Engineer: The target is a DUF4291 domain-containing protein from Paenibacillus: MKRVPTYKGFYAKYTDRYVTVYQAFNHLIADEIMDKKTFGPSFKLDRMTWIKPSFLWMMHRSGWGSKNDQERILSIDLSREGFDYILSKAVLTKYKPKIHGSSAEWKAMLSESDVVCQWDPDRDIYGNKLDRRAIQLGLRGEAVQKYVNDWIHTINDITDMVHDCKRQISHGSFNSDLLPVEREYHTN

The starting binder is a nanobody: QVQLVESGGGMVQPGGSLRLSCAASGFTFDDYYMSWVRRAPGKGPEWVSTISQLGVLISYADSVKGRFTISRDNAKNTLYLQMNSLKPEDTALYYCTAQEELTSQSDGLAADYWGQGTQVTVSS

A model of the two together, with the target as the first chain:
Amino acid sequence: MKRVPTYKGFYAKYTDRYVTVYQAFNHLIADEIMDKKTFGPSFKLDRMTWIKPSFLWMMHRSGWGSKNDQERILSIDLSREGFDYILSKAVLTKYKPKIHGSSAEWKAMLSESDVVCQWDPDRDIYGNKLDRRAIQLGLRGEAVQKYVNDWIHTINDITDMVHDCKRQISHGSFNSDLLPVEREYHTN
Amino acid sequence: QVQLVESGGGMVQPGGSLRLSCAASGFTFDDYYMSWVRRAPGKGPEWVSTISQLGVLISYADSVKGRFTISRDNAKNTLYLQMNSLKPEDTALYYCTAQEELTSQSDGLAADYWGQGTQVTVSS
């Protein structure tokens, strides 16, 4: 039985094999990742980390890389199997009686899961709310270990592209070809 | 207008206890992750603990696990930190912070709102 109401739908950039998610980090963590091609010692495996399939939601959250401790934007390609596993385990961070039953049952599910999720309105390039939804996925415990060691295929530092997009938007000359091509996500 | 007001700091001997409070106003308190962040003299900010919107997801820095307990009372819009078995290295200015969701690894440090802090001094 699904723990996450996927009927809301969300958009992502994906192929048959990979799904792209985004994370924002400070310079220290991002430099280590790009140097080692994997997560270094400044990334704490015993802390929850959030991944976001929506590029524009990530831009909204990070202020296009302008916010403190979110200066570097990484594009991370995950195996489809890993991403679909994450979705199958996700528990909402908000109590929904029709999904969870009692509040106590929900709290038990949430405290036992290595994956949590939050739904928000997706955003356009100007930060306006869209009708479609964006999902935020929080990983902890064993899920972080698998994310770092098993599920990541490719990591790209897209910070310069993010800054270029923001500059073009501010000047009214935005080239939409810079945006990742996202489509409604469907599990296999 | 957003306000976060910490209280409960003071001077205490090693092994002692203190309970910090943070009164919040100007935002929907139970929509926010709340954190404690501390800044020791001459050092940068150090994340201490985070608690989710409804108090179900809780995490601690290794340096405080087993000694500190974070909690919140959403009816009173108040965040708490119970500090037991205090050590001299816990001496710091303690800040209450709020953010709508956690970032990748900057819990509390990338927070949208910060209090002014309350001083905790642990010395004999």
């Amino acid at each position: 039985m699904k723990r996450v109401p996927t009927y809301k739908g969300f958009y992502a950039k994906y192929t048959d094999r990979y799904v792209t998610v985004y994370q924002a980090f400070n310079h220290l963590i991002a430099d280590e990742i790009m140097d080692k091609k994997t997560f270094g010692p400044s990334f704490k495996l015993d802390r929850m980390t959030w991944i976001k399939p929506s590029f524009l939601w990530m831009m909204h959250r990070s202020g296009w890389g302008s916010k403190n401790d979110q200066e570097r934007i990484l594009s991370i390609d995950l195996s489809r199997e890993g991403f679909d596993y994450i979705l199958s385990k996700a528990v909402l961070t908000k109590y929904k009686p029709k999904i969870h039953g009692s509040s106590a049952e929900w709290k038990a599910m949430l405290s036992e899961s290595d994956v949590v999720c939050q739904w928000d309105p997706d955003r356009d390039i100007y930060g306006n709310k869209l009708d479609r939804r964006a999902i935020q996925l929080g990983l902890r415990g064993e899920a972080v270990q698998k994310y770092v060691n098993d599920w990541i295929h490719t990591i790209n530092d897209i910070t310069d592209m993010v800054h270029d997009c923001k500059r073009q938007i501010s000047h009214g000359s935005f080239n939409s070809d810079l945006l990742p091509v996202e489509r409604e996500y469907h599990t296999n | 207008q957003v306000q976060l007001v910490e209280s409960g700091g003071g001077m205490v001997q090693p092994g002692g206890s203190l309970r910090l409070s943070c009164a919040a106003s100007g935002f929907t308190f139970d929509d926010y992750y709340m954190s404690w962040v501390r800044r020791a003299p001459g050092k940068g900010p150090e994340w201490v603990s985070t608690i989710s919107q409804l108090g179900v997801l809780i995490s601690y820095a290794d340096s405080v696990k087993g000694r500190f307990t974070i909690s919140r009372d959403n009816a009173k819009n108040t965040l708490y930190l119970q500090m037991n078995s205090l050590k001299p290295e816990d001496t710091a200015l303690y800040y209450c912070t709020a953010q709508e969701e956690l970032t990748s690894q900057s819990d509390g440090l990338a927070a949208d709102y910060w209090g002014q802090g309350t001083q905790v001094t642990v010395s004999s």

How does it sit?

Analyst: Structures and binding effects here are all computed, not measured. Numbering is sequential along each chain, with no antibody scheme. In CDR1, D31 pairs with target K94, while CDR2 lies against a largely hydrophobic patch of target W106, K107, L110 and V116. CDR3 reaches widely, packing against target F43, K44 and W50 and forming salt bridges with target K52 and R61.

Engineer: In CDR3, Q105 rests against target F43 and K44 and hydrogen-bonds to the K44 backbone. Does Q105E reduce binding?

Analyst: Yes, it reduces predicted binding, and no reliable pose emerges. Glutamate lacks glutamine's amide hydrogens, so it probably cannot keep that bond.

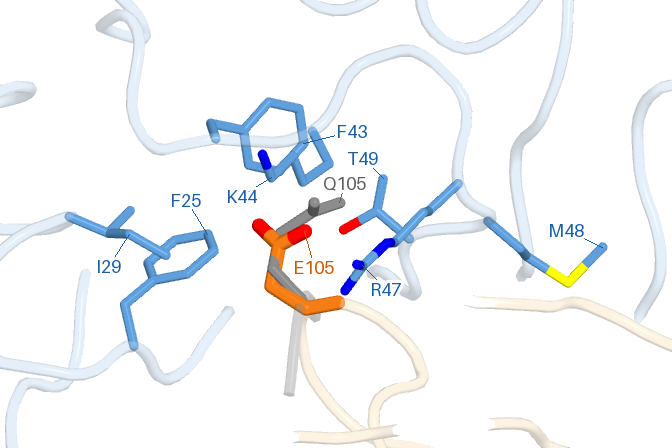
Q105E near target F43 and K44, with the old side chain gray, the new one orange and target residues blue. The close-ups each come from a single predicted structure, whose polar contacts are dashed; the discussion ignores those that don't recur across predictions.

Engineer: A110 in CDR3 only grazes target R61, N68, D69 and Q70. Assess whether A110L damages binding.

Analyst: It does; predicted binding suffers badly. The binder's placement becomes uncertain, perhaps because there is too little room for leucine.

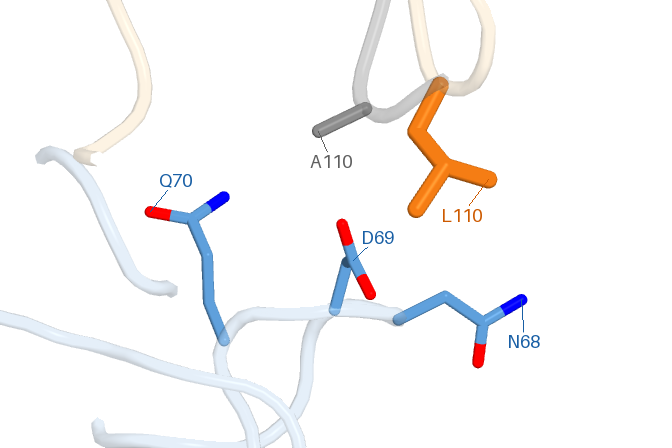
A110L beside target N68, D69 and Q70.

Engineer: Back at binder Q105, with its bond to the target K44 backbone, state how Q105F alters the interaction.

Analyst: The modelled interaction is diminished, with no dependable pose. Like glutamate, phenylalanine cannot donate a side-chain hydrogen bond, which suggests the amide matters.

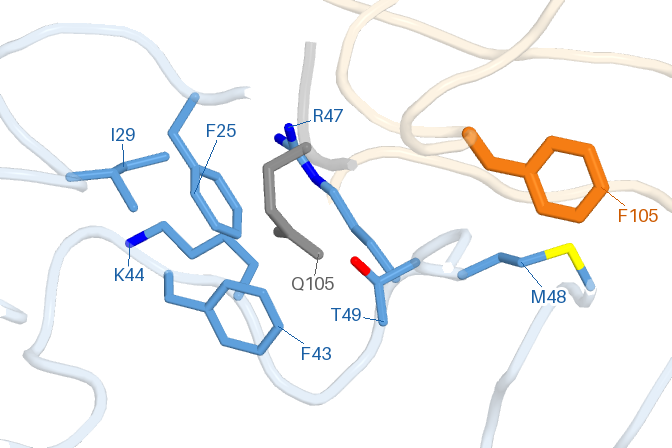
Q105F laid onto the earlier design's pose, near target F43 and K44.

Engineer: L109 in CDR3 hydrogen-bonds through its backbone to target N68. What's the binding verdict on L109G?

Analyst: Unfavorable: weaker predicted binding, and an unresolved arrangement. Glycine could still make that bond, but its flexibility may loosen the loop.

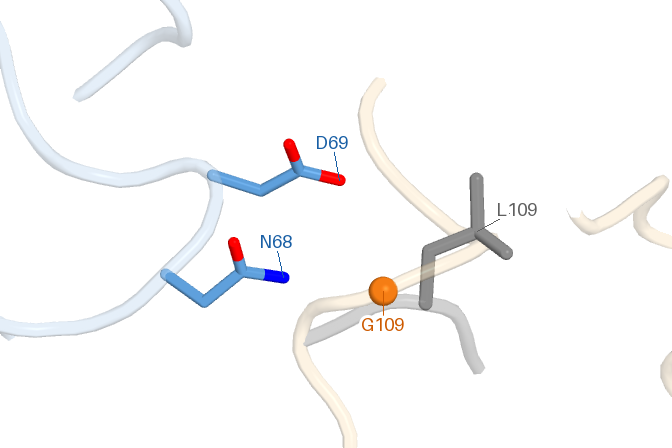
L109G laid onto the earlier design's pose, beside target N68 and D69.

Engineer: D31 in CDR1 forms a salt bridge with target K94. Does D31L reduce binding?

Analyst: Yes, predicted binding falls sharply, leaving no trustworthy pose. Leucine cannot pair with the lysine's positive charge, so the binder probably loses an anchor.

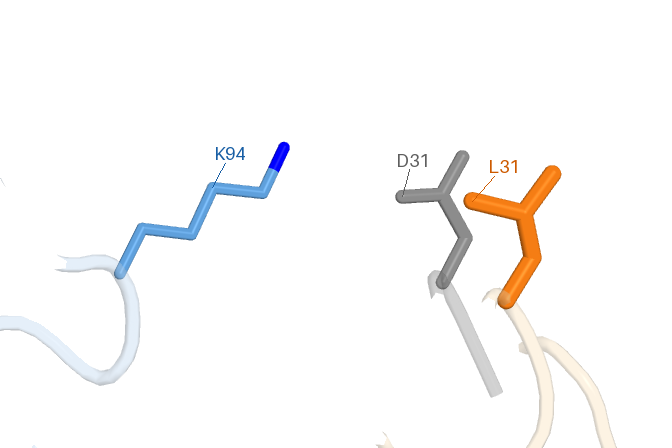
D31L next to target K94.

Engineer: S106 in CDR3 has no consistent contact with the target. Assess whether S106K damages binding.

Analyst: It does; computed binding suffers and the placement is unclear. The contacts don't explain why.

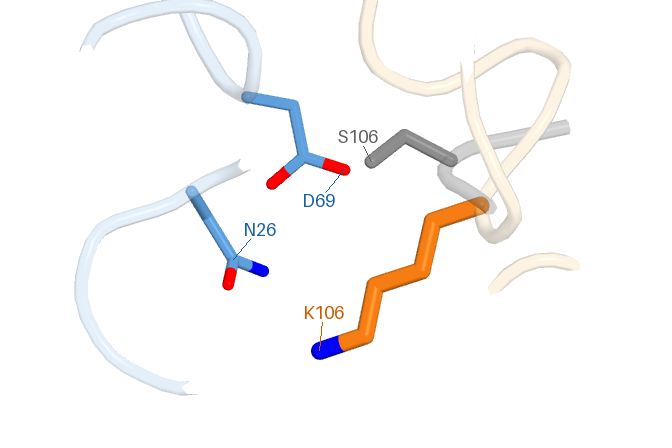
S106K near target N26 and D69.

Engineer: Returning to binder L109, whose backbone bonds to target N68, how does L109Y alter the interaction?

Analyst: The predicted interaction is diminished, without a settled pose. Since glycine and tyrosine both lose ground, leucine's intermediate size may help shape the loop.

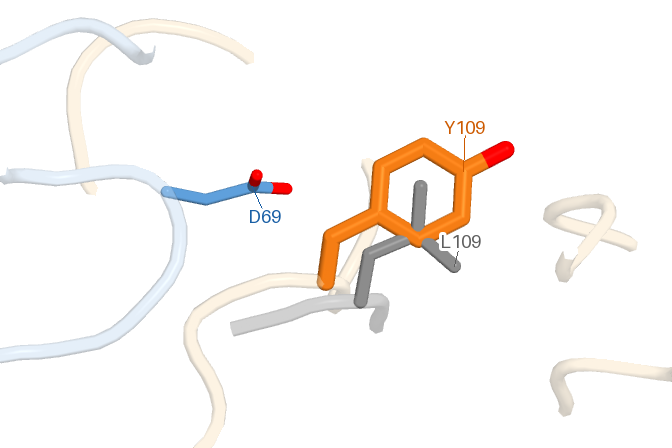
L109Y beside target D69.

Engineer: Q99 in CDR3 just brushes target R61. What's the verdict on Q99L?

Analyst: Unfavorable: weaker expected binding, with no clear docking position. So faint a contact explains little, though the polar side chain might support the base of CDR3.

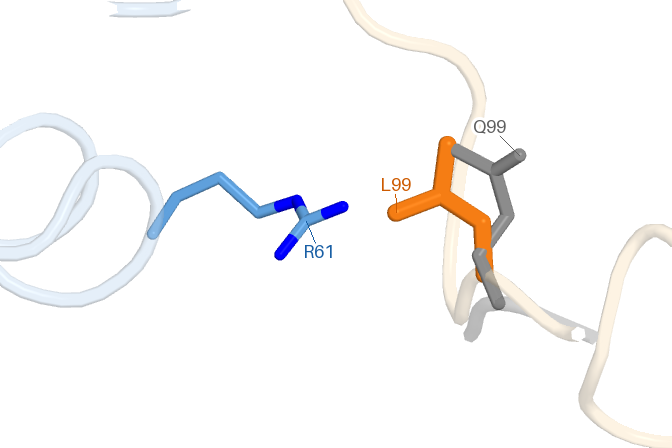
Q99L near target R61.

Engineer: L57 in CDR2 nestles against target L110 and V116. Does L57Y reduce binding?

Analyst: Yes, it reduces modelled binding, and the new contacts can't be assigned reliably. Tyrosine's hydroxyl may be poorly accommodated against this nonpolar surface.

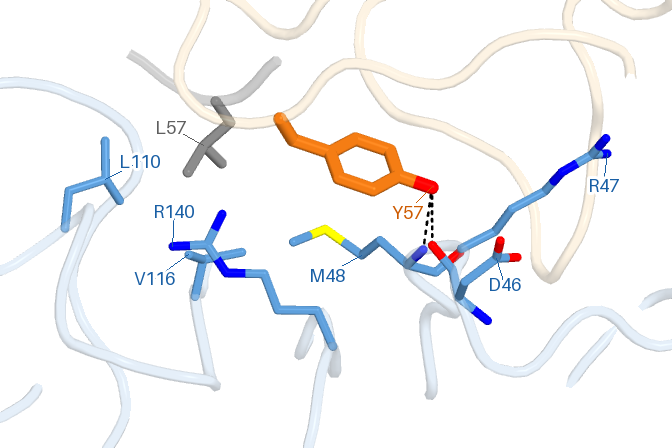
L57Y among target M48, L110, V116 and R140.

Engineer: At that same leucine, against target L110 and V116, assess whether L57F damages binding.

Analyst: It doesn't; predicted binding is about the same. The ring keeps both contacts and adds target M48 and R140, while binder V56 loses touch with target W106. A ring apparently fits, which points to the hydroxyl as tyrosine's problem. With no clear gain, the starting design remains the parent sequence.

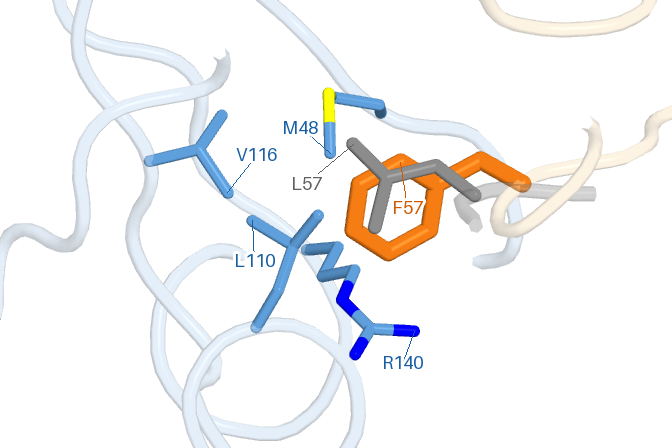
L57F among target M48, L110, V116 and R140.

Engineer: L54 in CDR2 leans on target W106. State how L54E alters the interaction.

Analyst: The predicted interaction is greatly enhanced, and this candidate becomes the parent sequence. E54 still meets target W106 and adds a hydrogen bond to the target Y95 backbone, plausibly fixing CDR2 in place.

Elsewhere, binder Y33 gains a hydrogen bond to target T93, binder Q53 meets target K94, and the backbone of binder E100 bonds to target Q118. Binder E101 loses its salt bridge to target K52 and its backbone bond to target R61, and binder S104 loses its bond to target A24. The benefit may therefore involve a wider resettling.

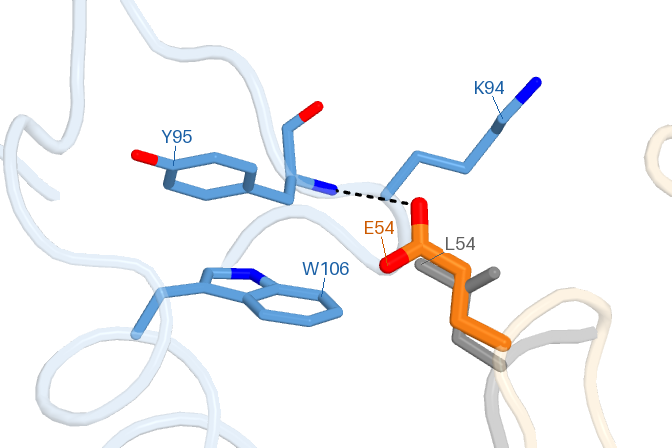
L54E beside target K94, Y95 and W106.

Engineer: Y33 in CDR1 now hydrogen-bonds to target T93 and Q118. What's the binding verdict on Y33W?

Analyst: Favorable: stronger predicted binding, so the substitution joins the parent sequence. W33 keeps the bond to target Q118 and packs against target W50 and T93. The indole probably helps by offering a broader surface while still donating a hydrogen bond.

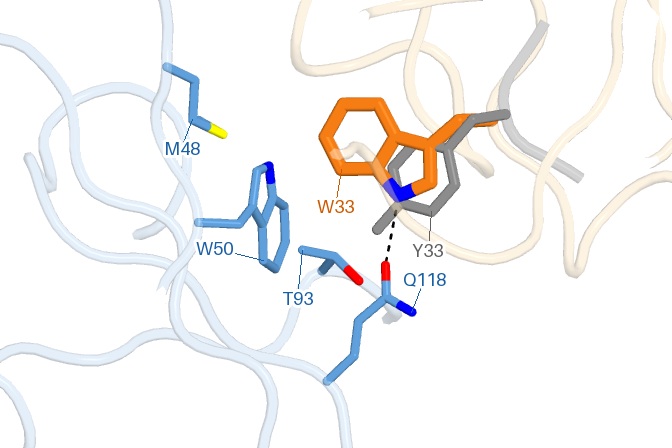
Y33W among target M48, W50, T93 and Q118.

Engineer: L102 in CDR3 sits against target W50. Does L102D reduce binding?

Analyst: No, it increases predicted binding and is carried forward. D102 lies against target M48 instead. Binder W33 trades target T93 for M48, binder E54 and Q99 pick up packing with target K94 and R61 respectively, and binder T103 leaves target R61 and Q70. The aspartate shows no salt bridge, so the gain may come from this repacking, though the contacts don't settle it.

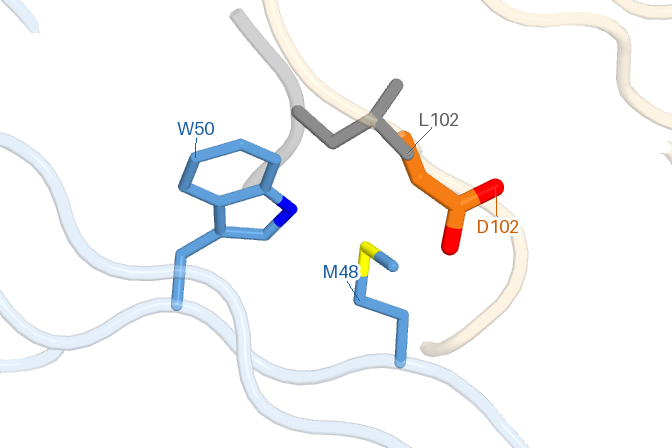
L102D near target M48 and W50.

Engineer: V56 in CDR2 touches target W106, K107 and L110. Assess whether V56I damages binding.

Analyst: It doesn't; computed binding is stable. Isoleucine meets the same residues, so its extra carbon seems to add little. The parent sequence keeps valine.

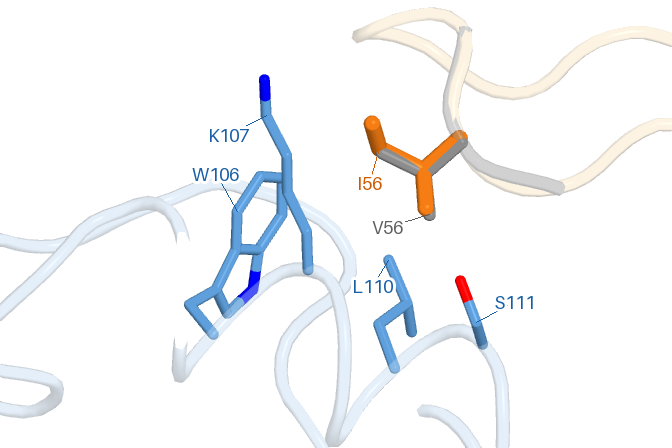
V56I against target W106, K107, L110 and S111.

Engineer: Binder E54 contacts target K94 and W106 and bonds to the target Y95 backbone. State how E54Y alters the interaction.

Analyst: The modelled interaction is diminished, so glutamate stays. Tyrosine packs against target K94, Y95 and W106 but loses the hydrogen bond. Binder D112 gains a salt bridge with target R61, while binder Q99 loses its packing there. Neither leucine nor tyrosine makes the backbone bond or brings a negative charge near target K94, which may explain glutamate's advantage.

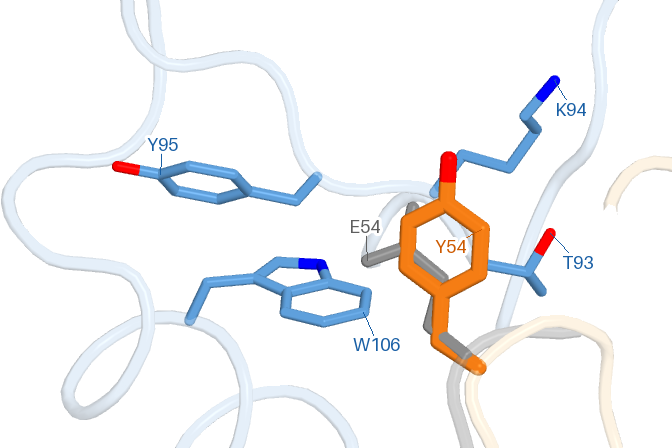
E54Y beside target T93, K94, Y95 and W106.

Engineer: Which candidate is best overall?

Analyst: The one combining Y33W, L54E and L102D. It is predicted to bind far better than the start, with a confidently modelled interface: QVQLVESGGGMVQPGGSLRLSCAASGFTFDDYWMSWVRRAPGKGPEWVSTISQEGVLISYADSVKGRFTISRDNAKNTLYLQMNSLKPEDTALYYCTAQEEDTSQSDGLAADYWGQGTQVTVSS

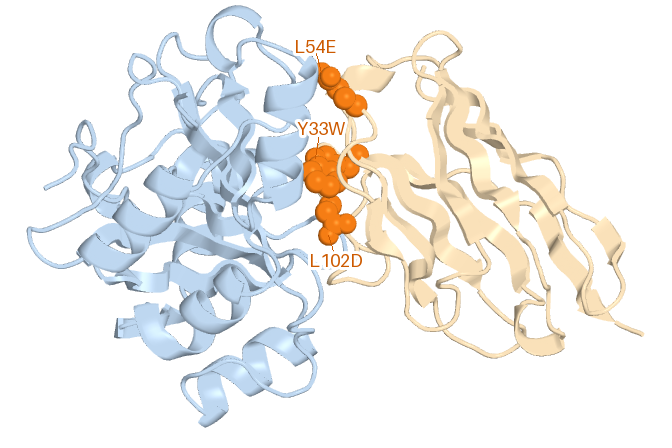
The whole final complex, target pale blue and binder pale orange, with the Y33W, L54E and L102D side chains as orange spheres.

Engineer: What does this target want from a binder?

Analyst: The predictions favor acidic side chains around target K94: binder D31 for the salt bridge, and binder E54 for the neighboring backbone bond. At binder position 33 they favor tryptophan, which combines broad packing with a bond to target Q118. Binder positions 56 and 57 suit nonpolar residues against the patch around target L110, though extra bulk brings no clear gain.

In CDR3, they favor aspartate over leucine at 102, glutamine at 99 and 105, leucine at 109 and a small alanine at 110. In the final model, binder E101 also pairs with target K52 and R61, binder D107 with target R47, and binder D112 with target K67, although no candidate tests those positions.

The changes to avoid in the binder, by these predictions, are removing the acid at 31 or 54, replacing the amide at 99 or 105, and placing tyrosine at 57, lysine at 106, glycine or tyrosine at 109, or a bulky leucine at 110.